Client: The target is a type VI secretion system effector of the Hcp1 family, from Enterobacterales: MATESLFMQIDGIKGTVSNKGYEGWIAVENMNFGVYCSAKIDNASGQVNSDGVNFDAISFSKVMDTTSTQLSNMVAQGSNVKQIVIVKALFQGEKLVEALKLTYKNCVLNSYNFNAYSEGDVPSENLSFVFGQMTFETNMVEPDGKTSKQGPVGWNLVENTKL

The starting antibody Fv, with heavy (HC) and light (LC) chains each numbered sequentially, is: VH: EVQLVESGGGLVQPGGSLRLSCATSGFTFSDYDMSWVRQPPGKALEWLGFIRGEFDGYTTEYSASVKGRFSISRDNSQSILYLQMNTLRAEDSATYYCARLQDTPTEGEYWGQGTSVTVSS VL: DIVMTQSPSSLAVSAGEKVTMSCKSSQSLFKELGNIIRLAWYQQKPGQSPKLLIYWADLHYSGVPDRFTGSGSGTDFTLTINGVQAEDLAVYYCKQEYKLHTFGGGTKLELK

Consultant: Every structure and binding outcome here comes from a model, and none is measured.

Client: The first trial combines LC E32N and G34Q in CDR-L1. Glu32 grazes target Gln70, and Gly34 forms a backbone hydrogen bond with target Lys14. Is the effect on affinity positive, negative or null?

Consultant: Null, as predicted, so the parent sequence stays. LC Gln34 loses that bond and only brushes target Gly12 and Gln70. New hydrogen bonds from HC Thr104 to target Asp11 and Gly12 may compensate.

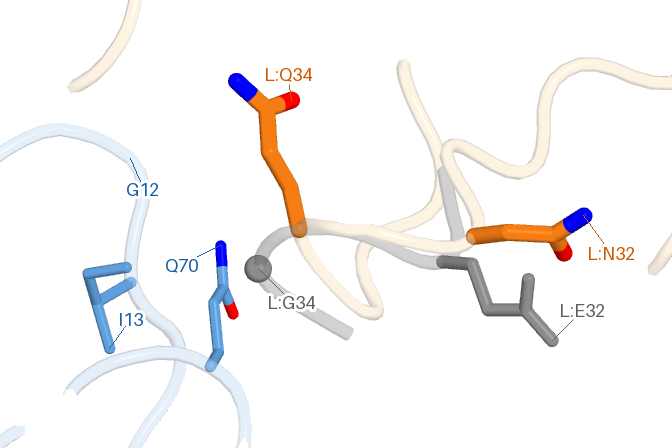
LC G34Q and E32N near target Gly12, Ile13 and Gln70, with old side chains gray, new ones orange and target residues blue. In every panel, a dashed line is a polar contact in that particular model; the text goes by what most predictions agree on, which may be fewer bonds.

Client: HC Phe55 in CDR-H2 rests against target Asn80, Val81, Lys82 and Asn106, and HC Pro105 in CDR-H3 against target Gln9. Is the F55M plus P105N variant the better binder?

Consultant: No, it is predicted to be worse, with no reliable pose. Flexible methionine may replace the flat ring poorly, but either mutation could be responsible.

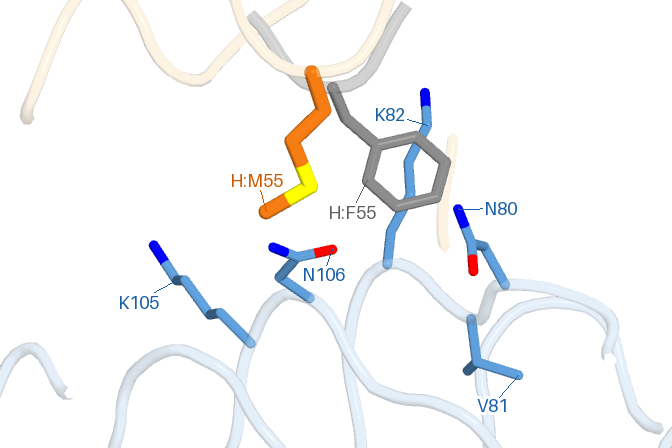
HC F55M beside target Asn80, Val81, Lys82 and Asn106.

Client: What would you expect from LC G34S with W56L? Gly34 has its backbone bond, and Trp56 in CDR-L2 lies against target Ile13 and Lys14.

Consultant: Much weaker binding, probably, and the model cannot place the antibody confidently. Since position 34 tolerates glutamine, I suspect the loss of tryptophan's broad surface.

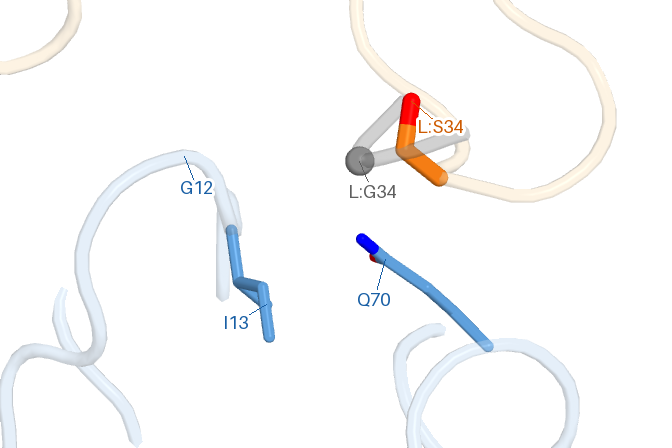
LC G34S near target Gly12, Ile13 and Gln70.

Client: LC Glu32 and Asn35 only skim target Gln70 and Lys14, respectively. Would E32P with N35Y bind less well than the parent sequence?

Consultant: Yes, far less well in the prediction, with no dependable pose. Proline's rigidity or tyrosine's bulk could distort CDR-L1.

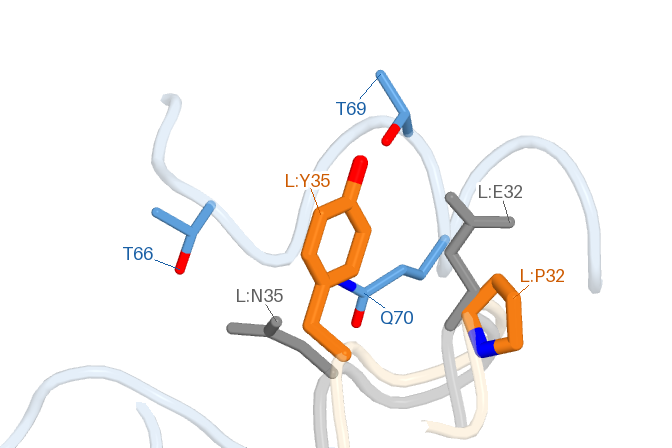
LC N35Y and E32P near target Thr66, Thr69 and Gln70.

Client: HC Asp31 in CDR-H1 forms a salt bridge with target Lys105, and HC Pro105 touches target Gln9. Say what D31Q with P105W does to the interaction.

Consultant: It is predicted to loosen it, leaving the pose uncertain. Neutral glutamine cannot keep the salt bridge and tryptophan may crowd the site, but their effects can't be separated.

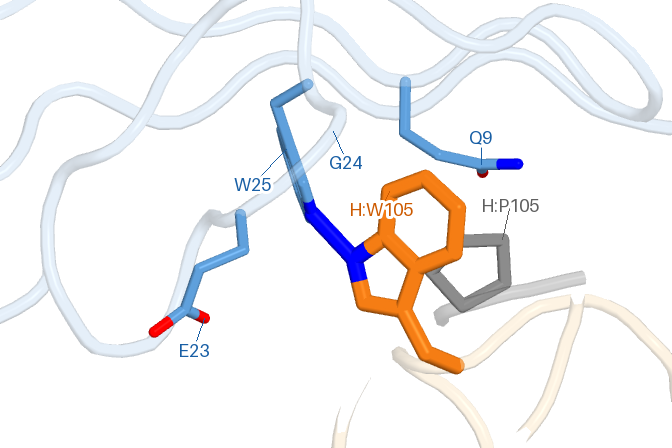
HC P105W near target Gln9 and Trp25.

Client: I'm worried that HC P105F alone, replacing that proline against target Gln9, might wreck binding. Should I be?

Consultant: No, predicted binding hardly changes. Phenylalanine also leans on target Gln9, so the position seems to have room for a larger ring.

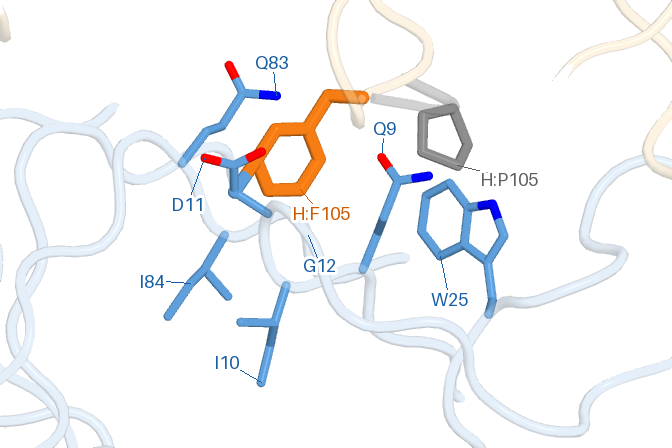
HC P105F beside target Gln9, Asp11 and Trp25.

Client: And HC P105G, removing the side chain that meets target Gln9: positive, negative or null?

Consultant: Null, by the model. The glycine backbone hydrogen-bonds to target Gln9, perhaps offsetting the lost packing. The parent sequence is still the starting one.

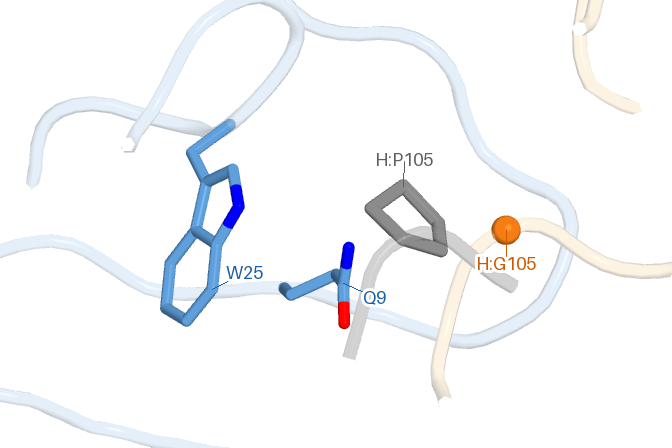
HC P105G beside target Gln9 and Trp25.

Client: HC Tyr32 in CDR-H1 grazes target Lys105, while LC Tyr61 in CDR-L2 has no lasting contact. Is HC Y32E with LC Y61E the better binder?

Consultant: Yes, predicted better, and it becomes the parent sequence. Neither glutamate holds a contact, so any explanation is indirect. HC Thr104 gains packing on target Gln9 and hydrogen bonds to target Asp11 and Gly12, and HC Asp103 no longer sits near the like charge of target Asp11. Those bonds also appear in the first trial, so they can't be the whole reason.

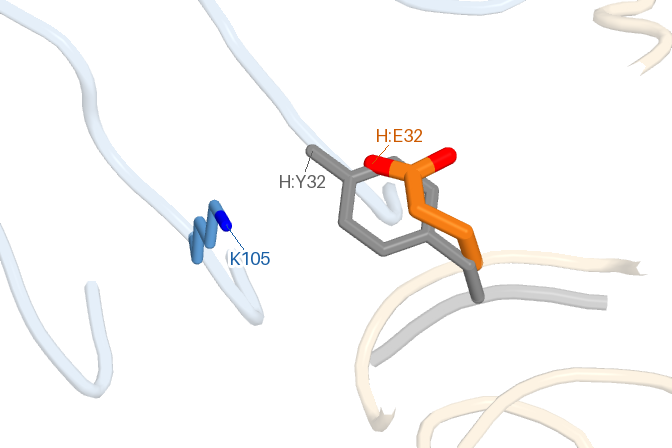
HC Y32E near target Lys105.

Client: What would you expect from HC F55Y with T104Y? Phe55 covers the patch around target Val81, and Thr104 in CDR-H3 makes those new contacts.

Consultant: Expect much weaker binding, with no trustworthy pose. Tyrosine probably can't reproduce threonine's short-range hydrogen bonds, though F55Y may contribute too.

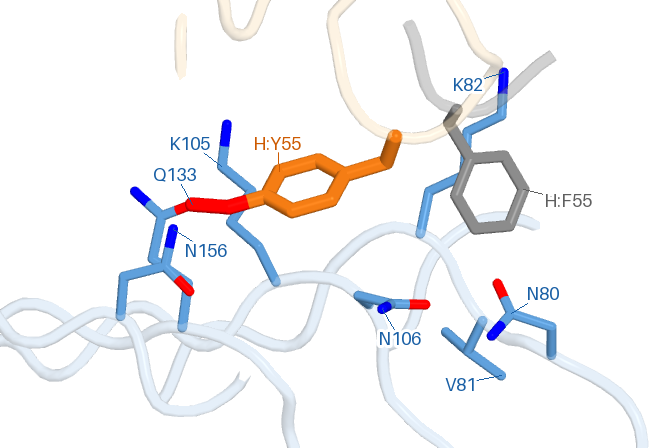
HC F55Y near target Asn80, Val81, Lys82 and Asn106.

Client: LC Leu59 in CDR-L2 nestles against target Lys14 and Glu23. Would L59Y bind less well?

Consultant: Yes, predicted binding falls sharply and no convincing pose emerges. Leucine probably fits against the carbon stretches of those side chains, where a long, rigid ring does not.

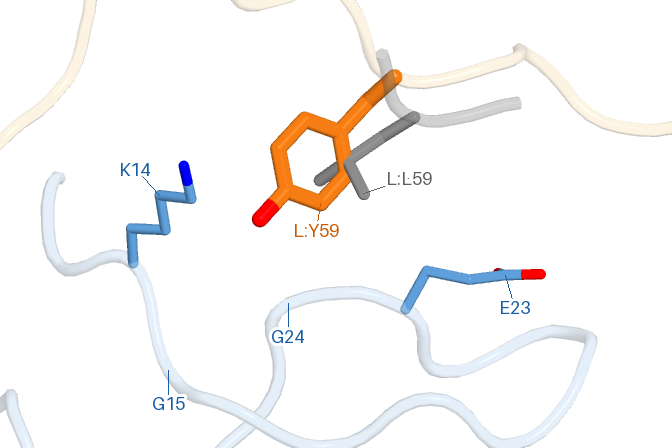
LC L59Y beside target Lys14, Glu23 and Gly24.

Client: LC Leu33 in CDR-L1 sits against Gln70 on a target helix. What does L33Y do to the interaction?

Consultant: It tightens it in the model and joins the parent sequence. Tyrosine keeps target Gln70 and also reaches target Ile13 and Met74, so it likely buries more hydrophobic surface.

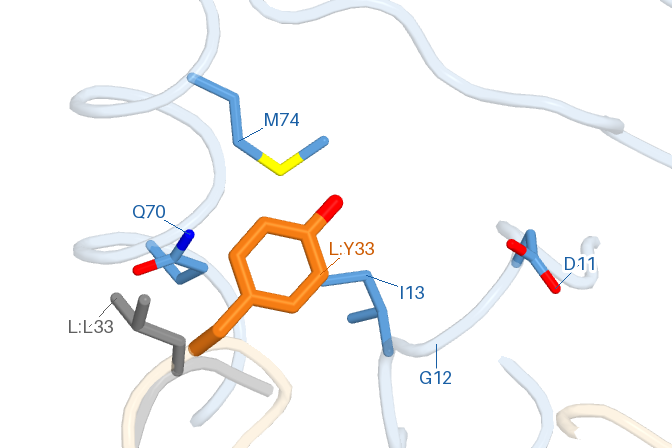
LC L33Y beside target Ile13, Gln70 and Met74.

Client: Neither HC Pro105 nor LC His60 in CDR-L2 has a stable contact in this parent sequence. Should I worry about HC P105N with LC H60R?

Consultant: Yes, binding is predicted to worsen. HC Asn105 hydrogen-bonds to target Gln9, while the arginine finds no partner. HC Thr104 loses its packing on target Gln9, and HC Asp103 replaces HC Asp56 at target Lys82 but again approaches target Asp11, possibly a poor trade.

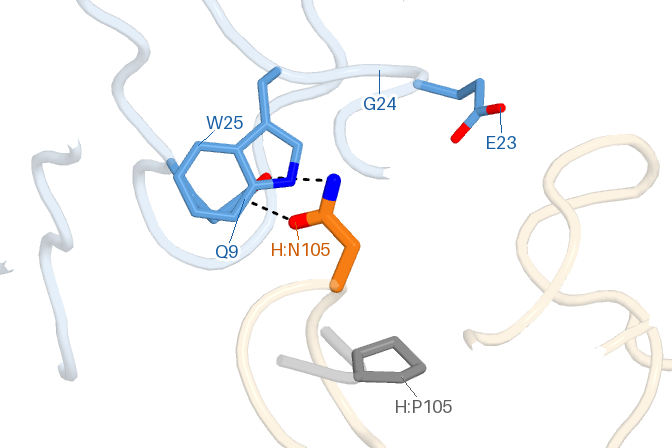
HC P105N, made with LC H60R, near target Gln9 and Trp25.

Client: Take HC P105N alone, replacing that same disengaged proline. Positive, negative or null?

Consultant: Negative, the model says. HC Asn105 bonds to target Gln9 through both backbone and side chain, but HC Thr104 loses its hold on target Gln9 and Gly12. In this setting, the asparagine seems to gain at its neighbor's expense.

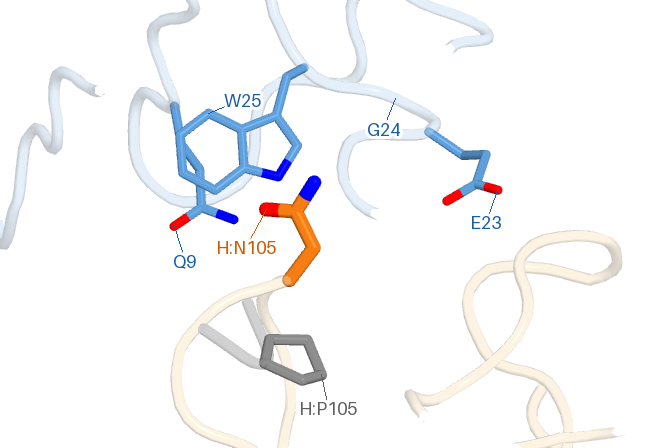
HC P105N alone, near target Gln9 and Trp25.

Client: Is HC F55Y alone the better binder? Phe55 still touches target Asn80, Val81, Lys82 and Asn106.

Consultant: No, predicted worse. Tyrosine retains only target Lys82 and Asn106, suggesting that its hydroxyl keeps the ring from settling against the rest.

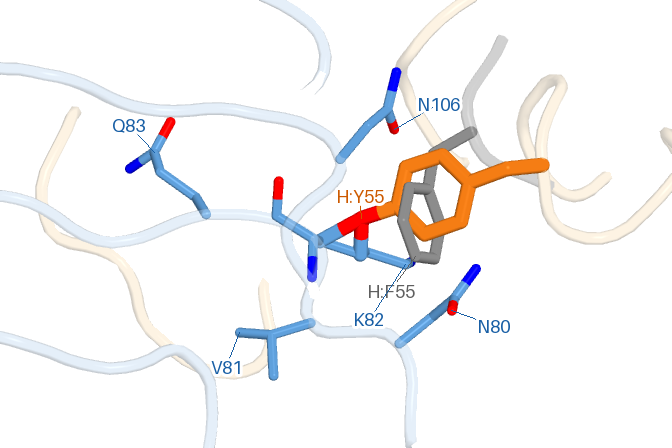
HC F55Y beside target Asn80, Val81, Lys82 and Asn106.

Client: What would you expect from HC F55Y and P105N together, replacing that packed ring and the unengaged proline?

Consultant: Weaker binding, likely. HC Asn105 reaches target Gln9 and the backbone of target Ile10 and Gly12, but HC Tyr55 loses contact. The salt bridges from HC Asp31 to target Lys105 and from HC Asp33 and Asp56 to target Lys82 also go, apparently outweighing the gains.

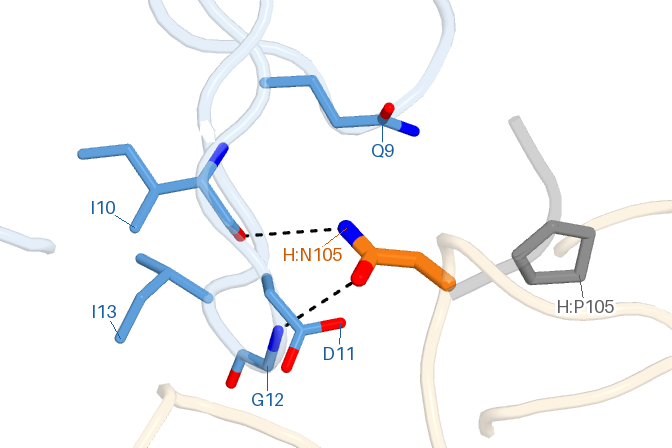
HC P105N, made with F55Y, beside target Gln9, Ile10 and Gly12.

Client: Like HC Pro105, LC Lys31 in CDR-L1 holds no lasting contact. Would HC P105N with LC K31N bind less well?

Consultant: No, it is predicted to bind better and becomes the parent sequence. The pose shifts, and HC Asn105 hydrogen-bonds to target Gln9 and the backbone of target Ile10, Gly12 and Ile13, while HC Thr106 bonds to target Asp11. The HC Asp31 and Asp33 salt bridges are lost. LC Asn31 merely brushes target Gln70, yet P105N is unfavorable without it, so K31N may permit the new fit.

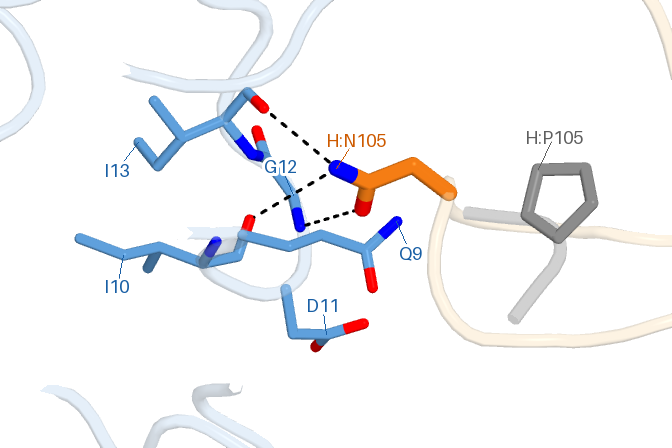
HC P105N beside target Gln9 through Ile13, with the old binder laid onto the new pose.

Client: HC Asn105 now makes those bonds, and HC Glu107 in CDR-H3 forms a salt bridge with target Lys82. What does N105P with E107K do?

Consultant: It greatly loosens the predicted interaction. The pose shifts and the HC Asp31 and Asp33 bridges return, but HC Pro105 only packs on target Gln9, HC Lys107 has no partner, and both CDR-H3 threonines lose their bonds to target Asp11. Proline cannot donate hydrogen bonds and lysine may repel target Lys82, so both could contribute.

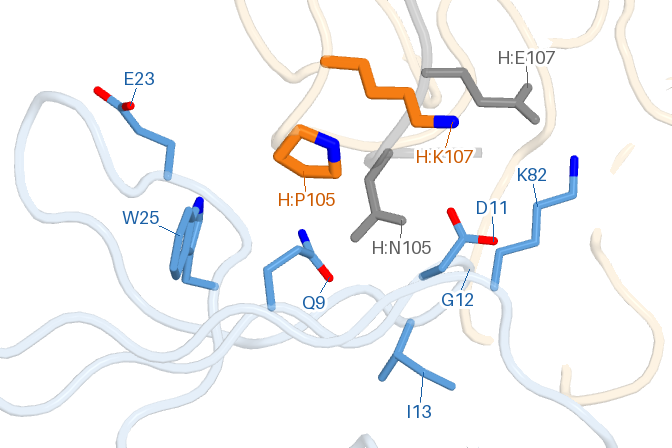
HC N105P and E107K near target Gln9, Asp11, Gly12 and Lys82.

Client: Which design is best overall?

Consultant: The one carrying HC Y32E and P105N with LC K31N, L33Y and Y61E. It is predicted to bind far better than the start, with moderate confidence in its interface: VH: EVQLVESGGGLVQPGGSLRLSCATSGFTFSDEDMSWVRQPPGKALEWLGFIRGEFDGYTTEYSASVKGRFSISRDNSQSILYLQMNTLRAEDSATYYCARLQDTNTEGEYWGQGTSVTVSS VL: DIVMTQSPSSLAVSAGEKVTMSCKSSQSLFNEYGNIIRLAWYQQKPGQSPKLLIYWADLHESGVPDRFTGSGSGTDFTLTINGVQAEDLAVYYCKQEYKLHTFGGGTKLELK

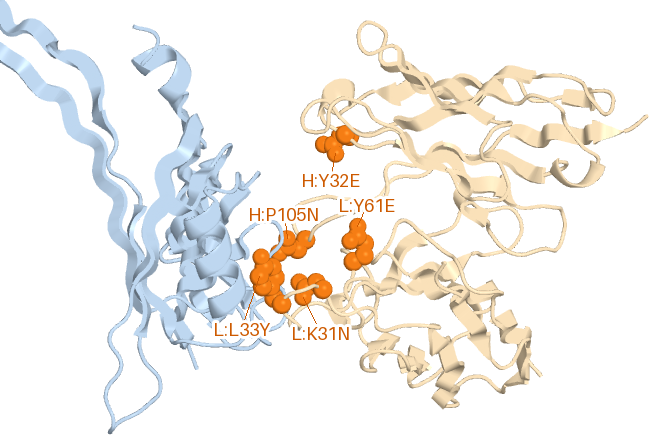
The final complex, with the target pale blue, the binder pale orange and side chains that differ from the start as orange spheres.

Client: What does this target want from a binder?

Consultant: The predictions favor small polar side chains, HC Thr104, Asn105 and Thr106, along target Gln9 through Ile13, with the asparagine paying off only alongside LC Asn31. Around target Lys14 they favor the nonpolar surfaces of LC Ile36, Trp56 and Leu59. At the helix, aromatic LC Tyr33 meets target Gln70 and Asn73, while polar LC Asn35 bonds to target Gln70 and the nearby Thr66 backbone. Acidic residues match the target's lysines: LC Asp58 with Lys14, LC Asp66 with Lys20, and HC Glu107 with Lys82.

They disfavor tyrosine at LC 59 and, in the earlier pose, at HC 55. On the weaker evidence of paired mutations, avoid shrinking LC Trp56, enlarging HC Thr104 or LC Asn35, putting proline at LC 32, or reversing the charge of HC Glu107.